# Varying a minibinder against a mycobacterial DUF4189 protein

The target was a DUF4189 domain-containing protein from Mycobacteriaceae, and the sequence used may represent one domain of it. Its binding site spanned several strands, their neighbouring loops and the edge of a helix.

Target sequence: MSIKRLATQVAGGMGMAAAMAAFTVVPAHAEDTWVAIYYSRTSTVGNTAYGYANNVPTREAAEAAANDKCVYNGGTECKMAAVRKNGCAALAVLWSSNGRWHGGTGATIEEAEQDALAQNNGGSIFIEKCST

Starting minibinder, 90 residues: SNLTVKEVLELLDKVPVKNNLSDDQAMAVPLLQELVLAKAQGYSAADLRKVIKRIKGKAPDEEVKKLMEIFPKELKPILYEVYEEIKAVN

Computed backbone of the complex, before any changes:
Amino acid sequence: MSIKRLATQVAGGMGMAAAMAAFTVVPAHAEDTWVAIYYSRTSTVGNTAYGYANNVPTREAAEAAANDKCVYNGGTECKMAAVRKNGCAALAVLWSSNGRWHGGTGATIEEAEQDALAQNNGGSIFIEKCST
Amino acid sequence: SNLTVKEVLELLDKVPVKNNLSDDQAMAVPLLQELVLAKAQGYSAADLRKVIKRIKGKAPDEEVKKLMEIFPKELKPILYEVYEEIKAVN
Repeated sequence: MSIKRLATQVAGGMGMAAAMAAFTVVPAHAEDTWVAIYYSRTSTVGNTAYGYANNVPTREAAEAAANDKCVYNGGTECKMAAVRKNGCAALAVLWSSNGRWHGGTGATIEEAEQDALAQNNGGSIFIEKCST
Repeated sequence: SNLTVKEVLELLDKVPVKNNLSDDQAMAVPLLQELVLAKAQGYSAADLRKVIKRIKGKAPDEEVKKLMEIFPKELKPILYEVYEEIKAVN
């Protein structure tokens, strides 16, 4: 008989009330992480920039860090392209339609890519990042 | 051969994402796309100096040259001109 099976049964047994009370105080969002992508594109040559942040504990922190990086990278009209909790974000750009762009999100990188391309009605993926 | 601006734009849509690049290298790609377009539109090297300095802040010149390999082959003549201008900026 494996000690592992006995320990499992004891974990479900008579000490459970006290252990369950101790575990009920664990914060519900201790492991949530966020990804955000900001992008700046204008008609002025050389003002394209982006910034991202991932693995950040709050939406607001991810958005602020991504925006700050976009501005640091030279963006003059940084705007939110995508934000996602516990997932992936991507940015699509279609050069042949005046650089039309849109972000996308999904639980996987492939889903985020397809969402960005669908919302932009085409183009190619510029950047993609996940929060894990 | 001589490409129209429309043809350049269509070729720029064929530049793939490269998942094996660092974040700084990946930022250089859209800036290179802008340089290629601006070059096709007739912008001078002086007009492009700020964009070139941003690219150099992201990657050494030899890494920029390697990034140009992901571009469609039809853009290589423009890319060679752009690369010479990049090397000329301190």

Every statement about binding here rests on a computed assessment of a predicted structure, and nothing was measured.

In the starting model, binder helix 1 lay against the target loop carrying W95 and S96, helix 2 crossed the strands bearing Y50 and F126, and helix 3 reached target V45, G46 and N73. At each step, a script mutated the best design so far, called the incumbent. Mutations were carried forward only where stated.

## 1. M27Q and Y43F

Binder M27, in helix 2, rested against target A49, Y50 and N73, while binder loop residue Y43 touched target V45. Predicted affinity decreased sharply. Q27 hydrogen-bonded to N73 but lost A49, and F43 still touched V45. Losing methionine's nonpolar contact may have mattered, but neither mutation was tested alone.

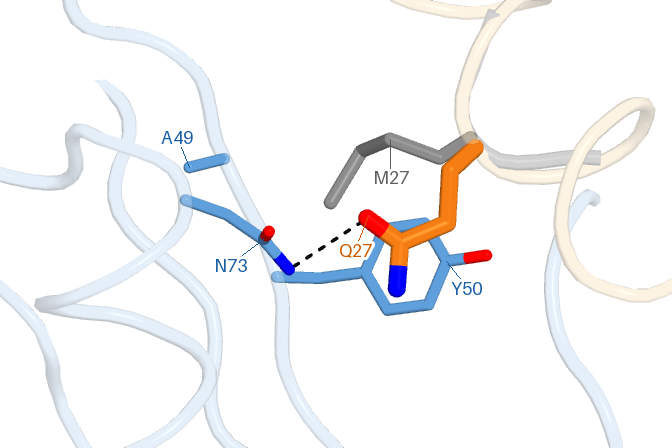
M27Q beside target A49, Y50 and N73, with the old side chain gray, the new one orange and target residues blue. The close-ups each come from a single predicted structure, whose polar contacts are dashed; the text goes by what most predictions agree on, which may be fewer bonds.

## 2. L9V and L12W

Both leucines of binder helix 1 touched target W95, and L9 also reached S96. The modelled interface deteriorated severely, and the binder could not be placed reliably. A bulky tryptophan may have crowded W95, although the valine's share was unknown.

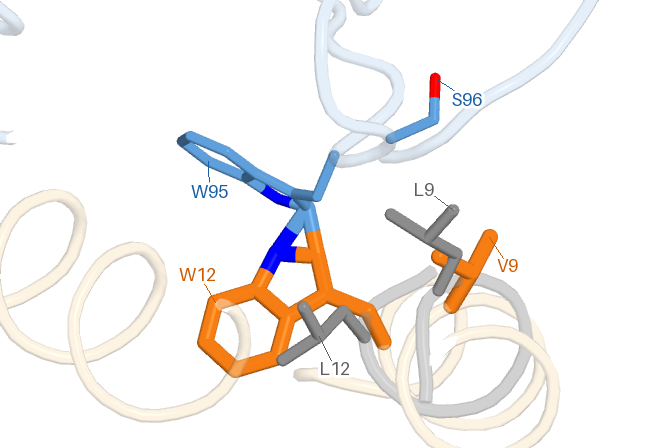
L9V and L12W beside target W95 and S96.

## 3. M27Q and R54K

Binder M27 touched target A49, Y50 and N73, while R54, in helix 3, hydrogen-bonded to the target backbone at G46, T48 and N73. Together the mutations were predicted to be harmless, and the incumbent stayed. Q27 bonded to the Y50 backbone, and K54 to the G46 backbone and target N47. These bonds may have offset those lost; the contrast with step 1 suggested that the accompanying mutation mattered.

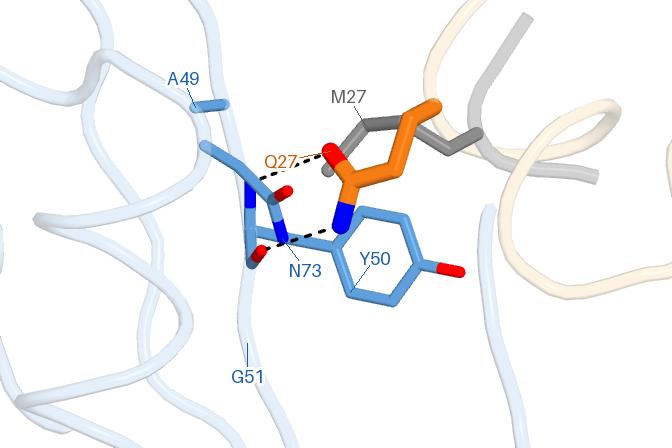
M27Q among target A49, Y50, G51 and N73.

## 4. L12Q and K58S

Binder L12 leaned on target W95, and K58, in helix 3, hydrogen-bonded to target N73. The variant was predicted to bind far more weakly, with no dependable placement. Glutamine may have been a poor partner for the indole ring, or serine too short to reach N73.

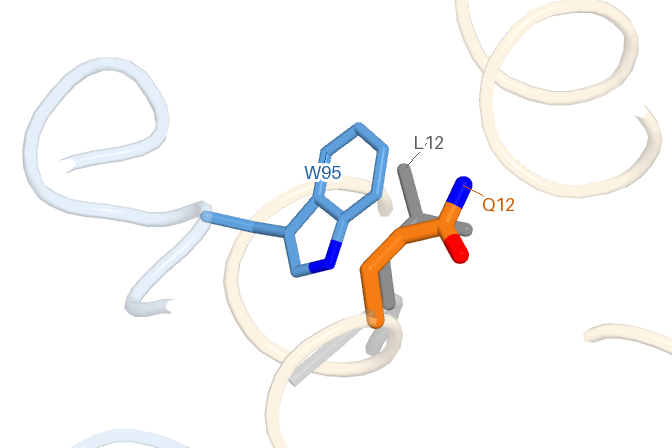
L12Q next to target W95.

## 5. D23Q and M27Q

In binder helix 2, D23 formed a salt bridge with target K129 and hydrogen bonds with Y50 and Y52, while M27 met target A49, Y50 and N73. Predicted affinity decreased steeply, and the new contacts were uncertain. Removing a charge and a nonpolar side chain together may have loosened this end of the helix.

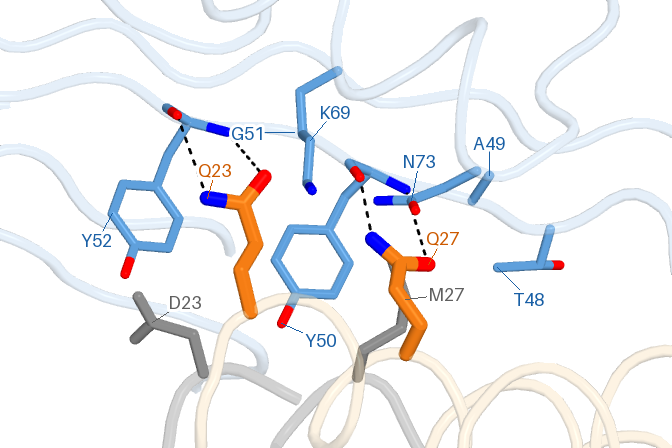
D23Q and M27Q near target A49, Y50, Y52, K69 and N73.

## 6. R54W

Binder R54 donated hydrogen bonds to the target backbone at G46, T48 and N73. Tryptophan here was predicted to be very harmful, leaving no trustworthy model of the complex. Its large, rigid ring probably fitted poorly where a flexible side chain had reached the backbone.

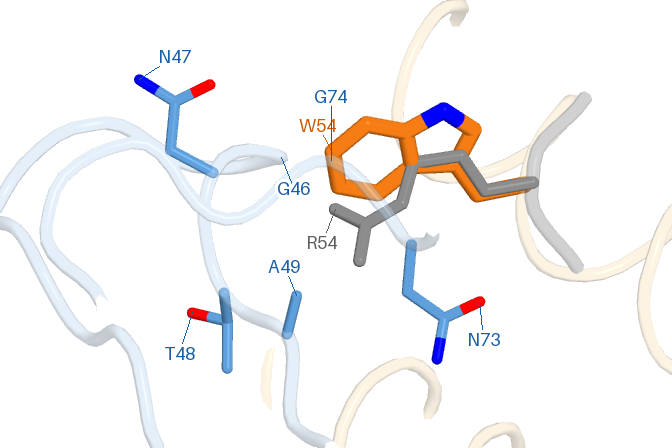
R54W beside target G46, T48 and N73.

## 7. A38F and K58V

Binder A38, in helix 2, touched target V45, and K58 bonded to target N73. The design was predicted to bind far worse, and its position was unresolved. Crowding at V45 or valine's low helix propensity could have contributed, but the two effects could not be separated.

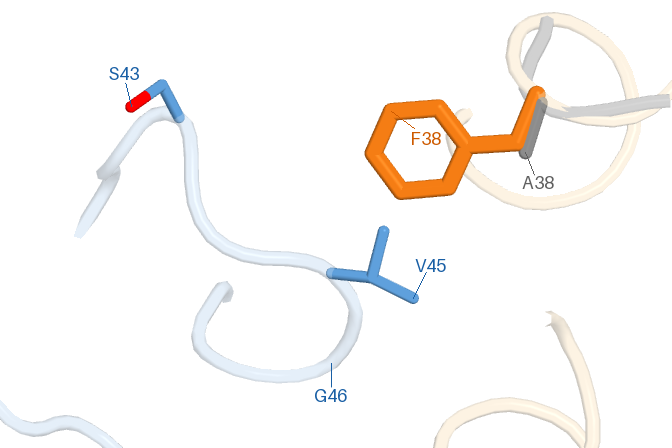
A38F near target S43, V45 and G46.

## 8. E10Q and R54L

Binder E10, in helix 1, only grazed target S96, whereas R54 bonded to the backbone of target G46, T48 and N73. The modelled interface deteriorated greatly, and no reliable arrangement emerged. Leucine's side chain cannot hydrogen-bond, which made R54L the likelier cause without excluding E10Q.

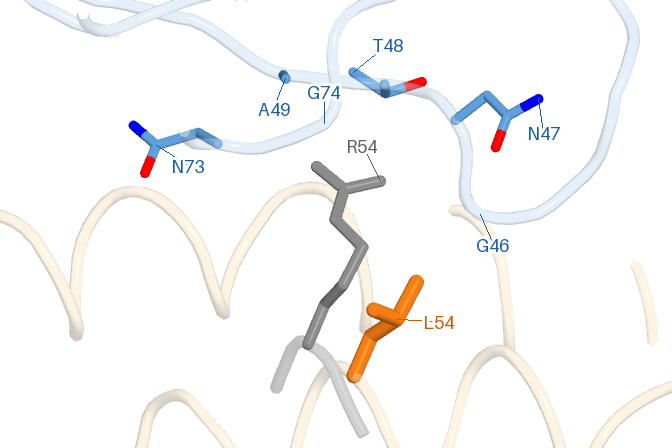
R54L beside target G46, T48 and N73.

## 9. P30L

Binder P30 sat within helix 2 and touched target F126. Predicted affinity increased greatly, and this variant became the incumbent. L30 kept F126 and also reached target Y39, T48 and A49. Leucine probably filled a largely nonpolar hollow, and replacing proline, which lacks a backbone amide hydrogen, may also have steadied the helix.

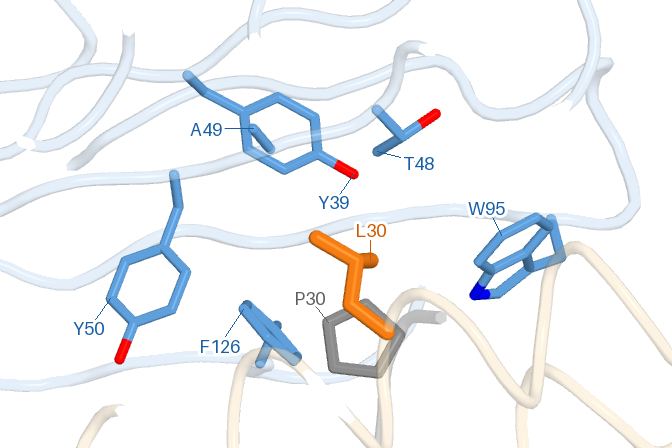
P30L among target Y39, T48, A49 and F126.

## 10. V15R

Binder loop residue V15 made only glancing contact with target S124. The variant was predicted to bind worse. R15 merely brushed target S124 and F126, while binder K18 lost a salt bridge to target E113, and hydrogen bonds to target S124 and Y50 disappeared. Arginine may have shifted the loop without offering anything in return.

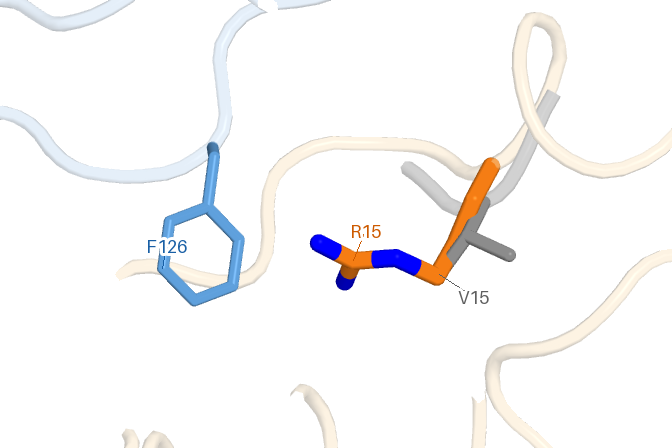
V15R near target F126.

## 11. E34K

Binder E34, in helix 2, lay against target V45 and hydrogen-bonded to T48 and the G46 backbone. Reversing its charge was predicted to be very harmful. K34 retained only V45, and binder R54 lost its bonds to the target backbone too. This target loop, with R41 nearby, apparently suited a negatively charged hydrogen-bond acceptor.

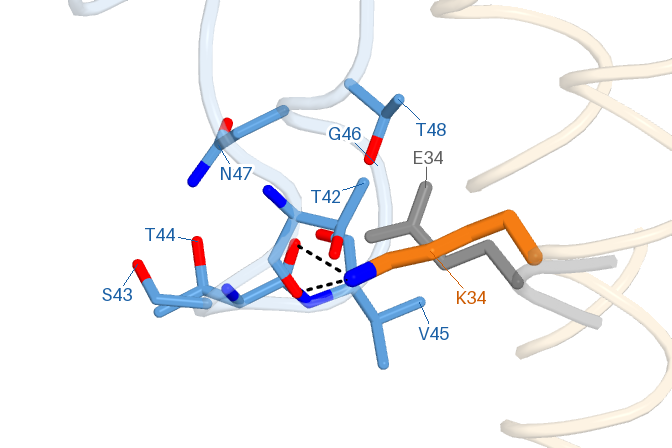
E34K along the target loop containing V45, G46 and T48.

## 12. V17M

Binder loop residue V17 rested on target F126. Predicted affinity was essentially unchanged, so the incumbent remained. M17 touched the same ring, suggesting that either nonpolar side chain sufficed.

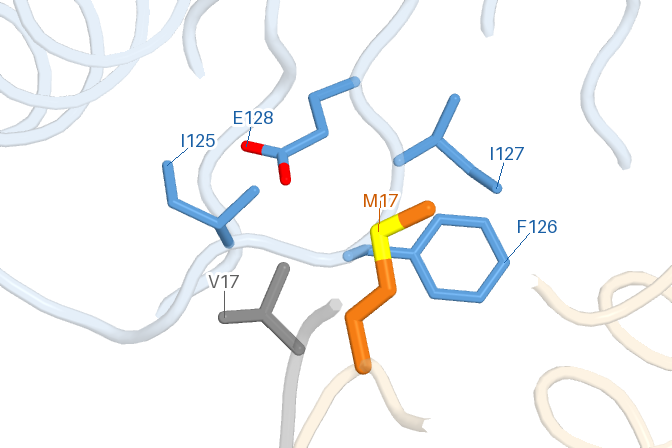
V17M beside target I125, F126, I127 and E128.

## 13. L37F and R54Y

Binder L37, in helix 2, touched target W95, and R54 bonded to the backbone of target G46, T48 and N73. The modelled interface improved, and both mutations were carried forward. F37 contacted target W95 and N98, Y54 lay against G46 without arginine's bonds, and binder D47 reached target V45.

Broader aromatic contact may have helped, though neither mutation could be credited alone. Arginine's bonds were evidently dispensable in this background, so their loss might not fully explain steps 6 and 8.

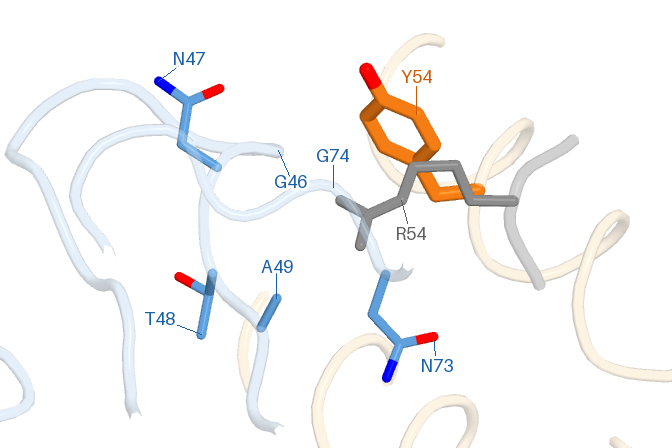
R54Y beside target G46, T48 and N73.

## 14. L9G

In the incumbent, binder L9 touched target S96 but no longer W95. Removing its side chain was predicted to be harmless, though the change was not kept. G9 scarcely reached either residue, while neighbouring binder E10 settled against S96, perhaps compensating. This tolerance cast more suspicion on L12W in step 2, although the backgrounds differed.

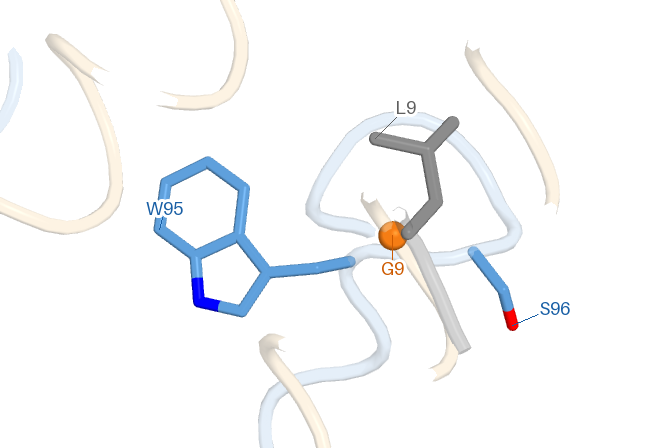
L9G near target W95 and S96.

## 15. L9G and K58F

Binder L9 contacted target S96, and K58 both touched and hydrogen-bonded to target N73. The variant was predicted to bind about as well as the incumbent, which stayed. Binder E10 again met S96, and F58 lay against N73 without bonding. Since L9G alone had been neutral, the lysine's hydrogen bond appeared to contribute little here.

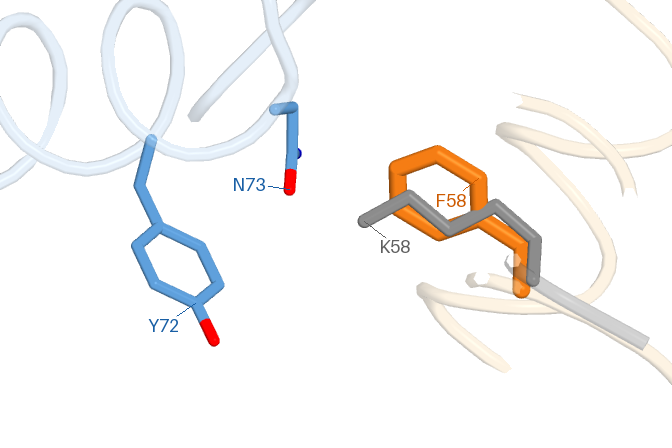
K58F beside target Y72 and N73.

## 16. M27A

Binder M27 covered target A49, Y50 and N73. With alanine in its place, predicted affinity decreased sharply. A27 only skimmed Y50, and binder A26 lost its contact with that ring. This single mutation suggested that position 27 needed enough length to span the patch, something glutamine had partly supplied in step 3.

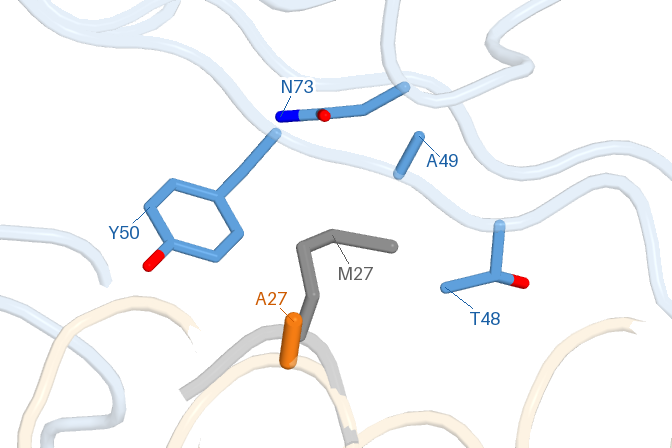
M27A among target T48, A49, Y50 and N73.

## 17. N19K and Q33I

Binder loop residue N19 lightly touched target E128, and Q33, in helix 2, lay against target W95. The design was predicted to bind more weakly. K19 found no lasting partner despite the nearby acid, and I33 kept W95. Binder E34 lost its contact with W95 and its salt bridge to target R41, but similar losses were tolerated in step 15, so the contacts gave no clear explanation.

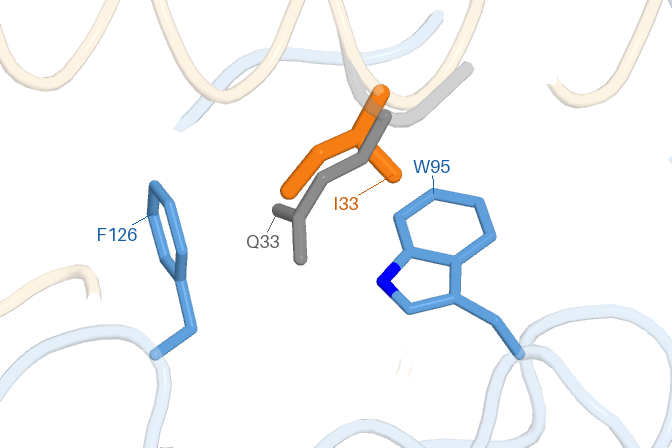
Q33I near target W95 and F126.

## 18. D23E and Q33K

Binder D23 now formed a salt bridge with target K69, and Q33 touched target W95. The variant was predicted to bind more tightly and became the incumbent. E23 and K33 kept the same partners, so the contacts did not explain the gain. Glutamate's longer reach or lysine's positive charge near the indole ring might have helped, but neither was isolated.

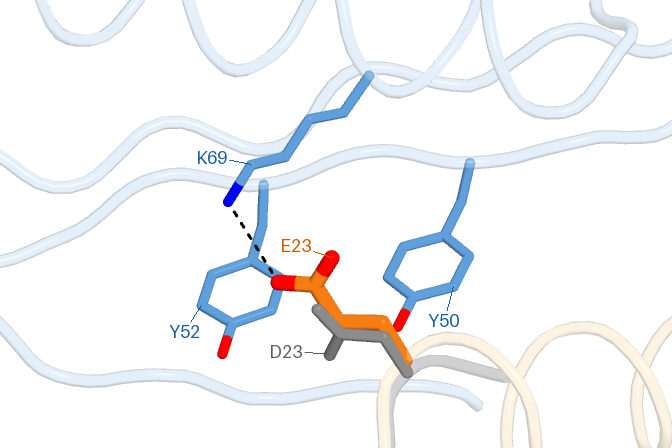
D23E beside target Y50, Y52 and K69.

## 19. K33R

Binder K33 rested against target W95. Exchanging it for arginine was predicted to be very harmful, and the incumbent stood. R33 still touched W95, leaving the result unexplained by contacts. The broader guanidinium group may have fitted less well; positive charge alone was evidently insufficient.

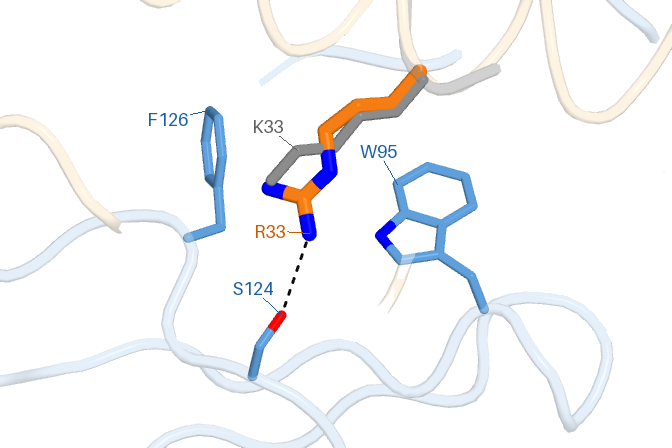
K33R near target W95, S124 and F126.

## The resulting design

The best design came from step 18 and carried D23E, P30L, Q33K, L37F and R54Y. It was predicted to bind far better than the start, and its interface was modelled with confidence.

Final sequence: SNLTVKEVLELLDKVPVKNNLSEDQAMAVLLLKELVFAKAQGYSAADLRKVIKYIKGKAPDEEVKKLMEIFPKELKPILYEVYEEIKAVN

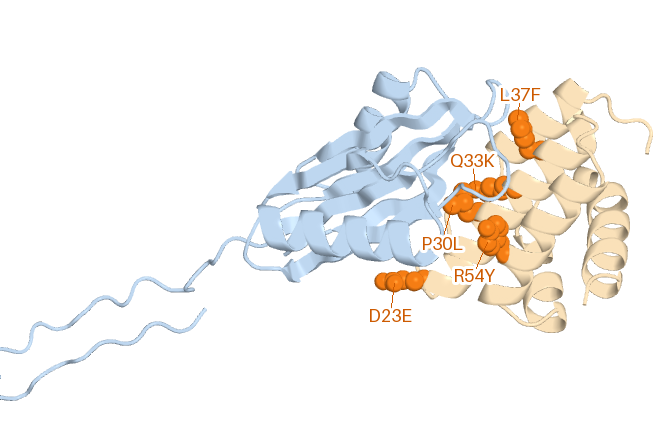
The final complex, with the target pale blue, the binder pale orange and side chains that differ from the start as orange spheres.

## What this target wants from a binder

The predictions favored an interface centred on binder helix 2. Single mutations gave the clearest evidence: leucine at 30 against target Y39, T48, A49 and F126; a long side chain, preferably methionine, at 27 over target A49, Y50 and N73; and glutamate at 34 facing target R41, G46 and T48.

Paired mutations supported, less directly, binder F37 with Y54, against target W95 and G46 respectively, and binder E23 with K33, against target K69 and W95. Keeping binder L12 beside W95 also seemed prudent. Binder positions 9, 17 and 58 each tolerated at least one substitution.

The predictions disfavored alanine at binder position 27, proline at 30, lysine at 34, tryptophan at 54, and arginine at 15 or 33. At positions 33 and 54, chemically similar residues appeared in designs with very different outcomes, so the exact shape of a side chain, and its neighbours, probably mattered as much as its chemical class.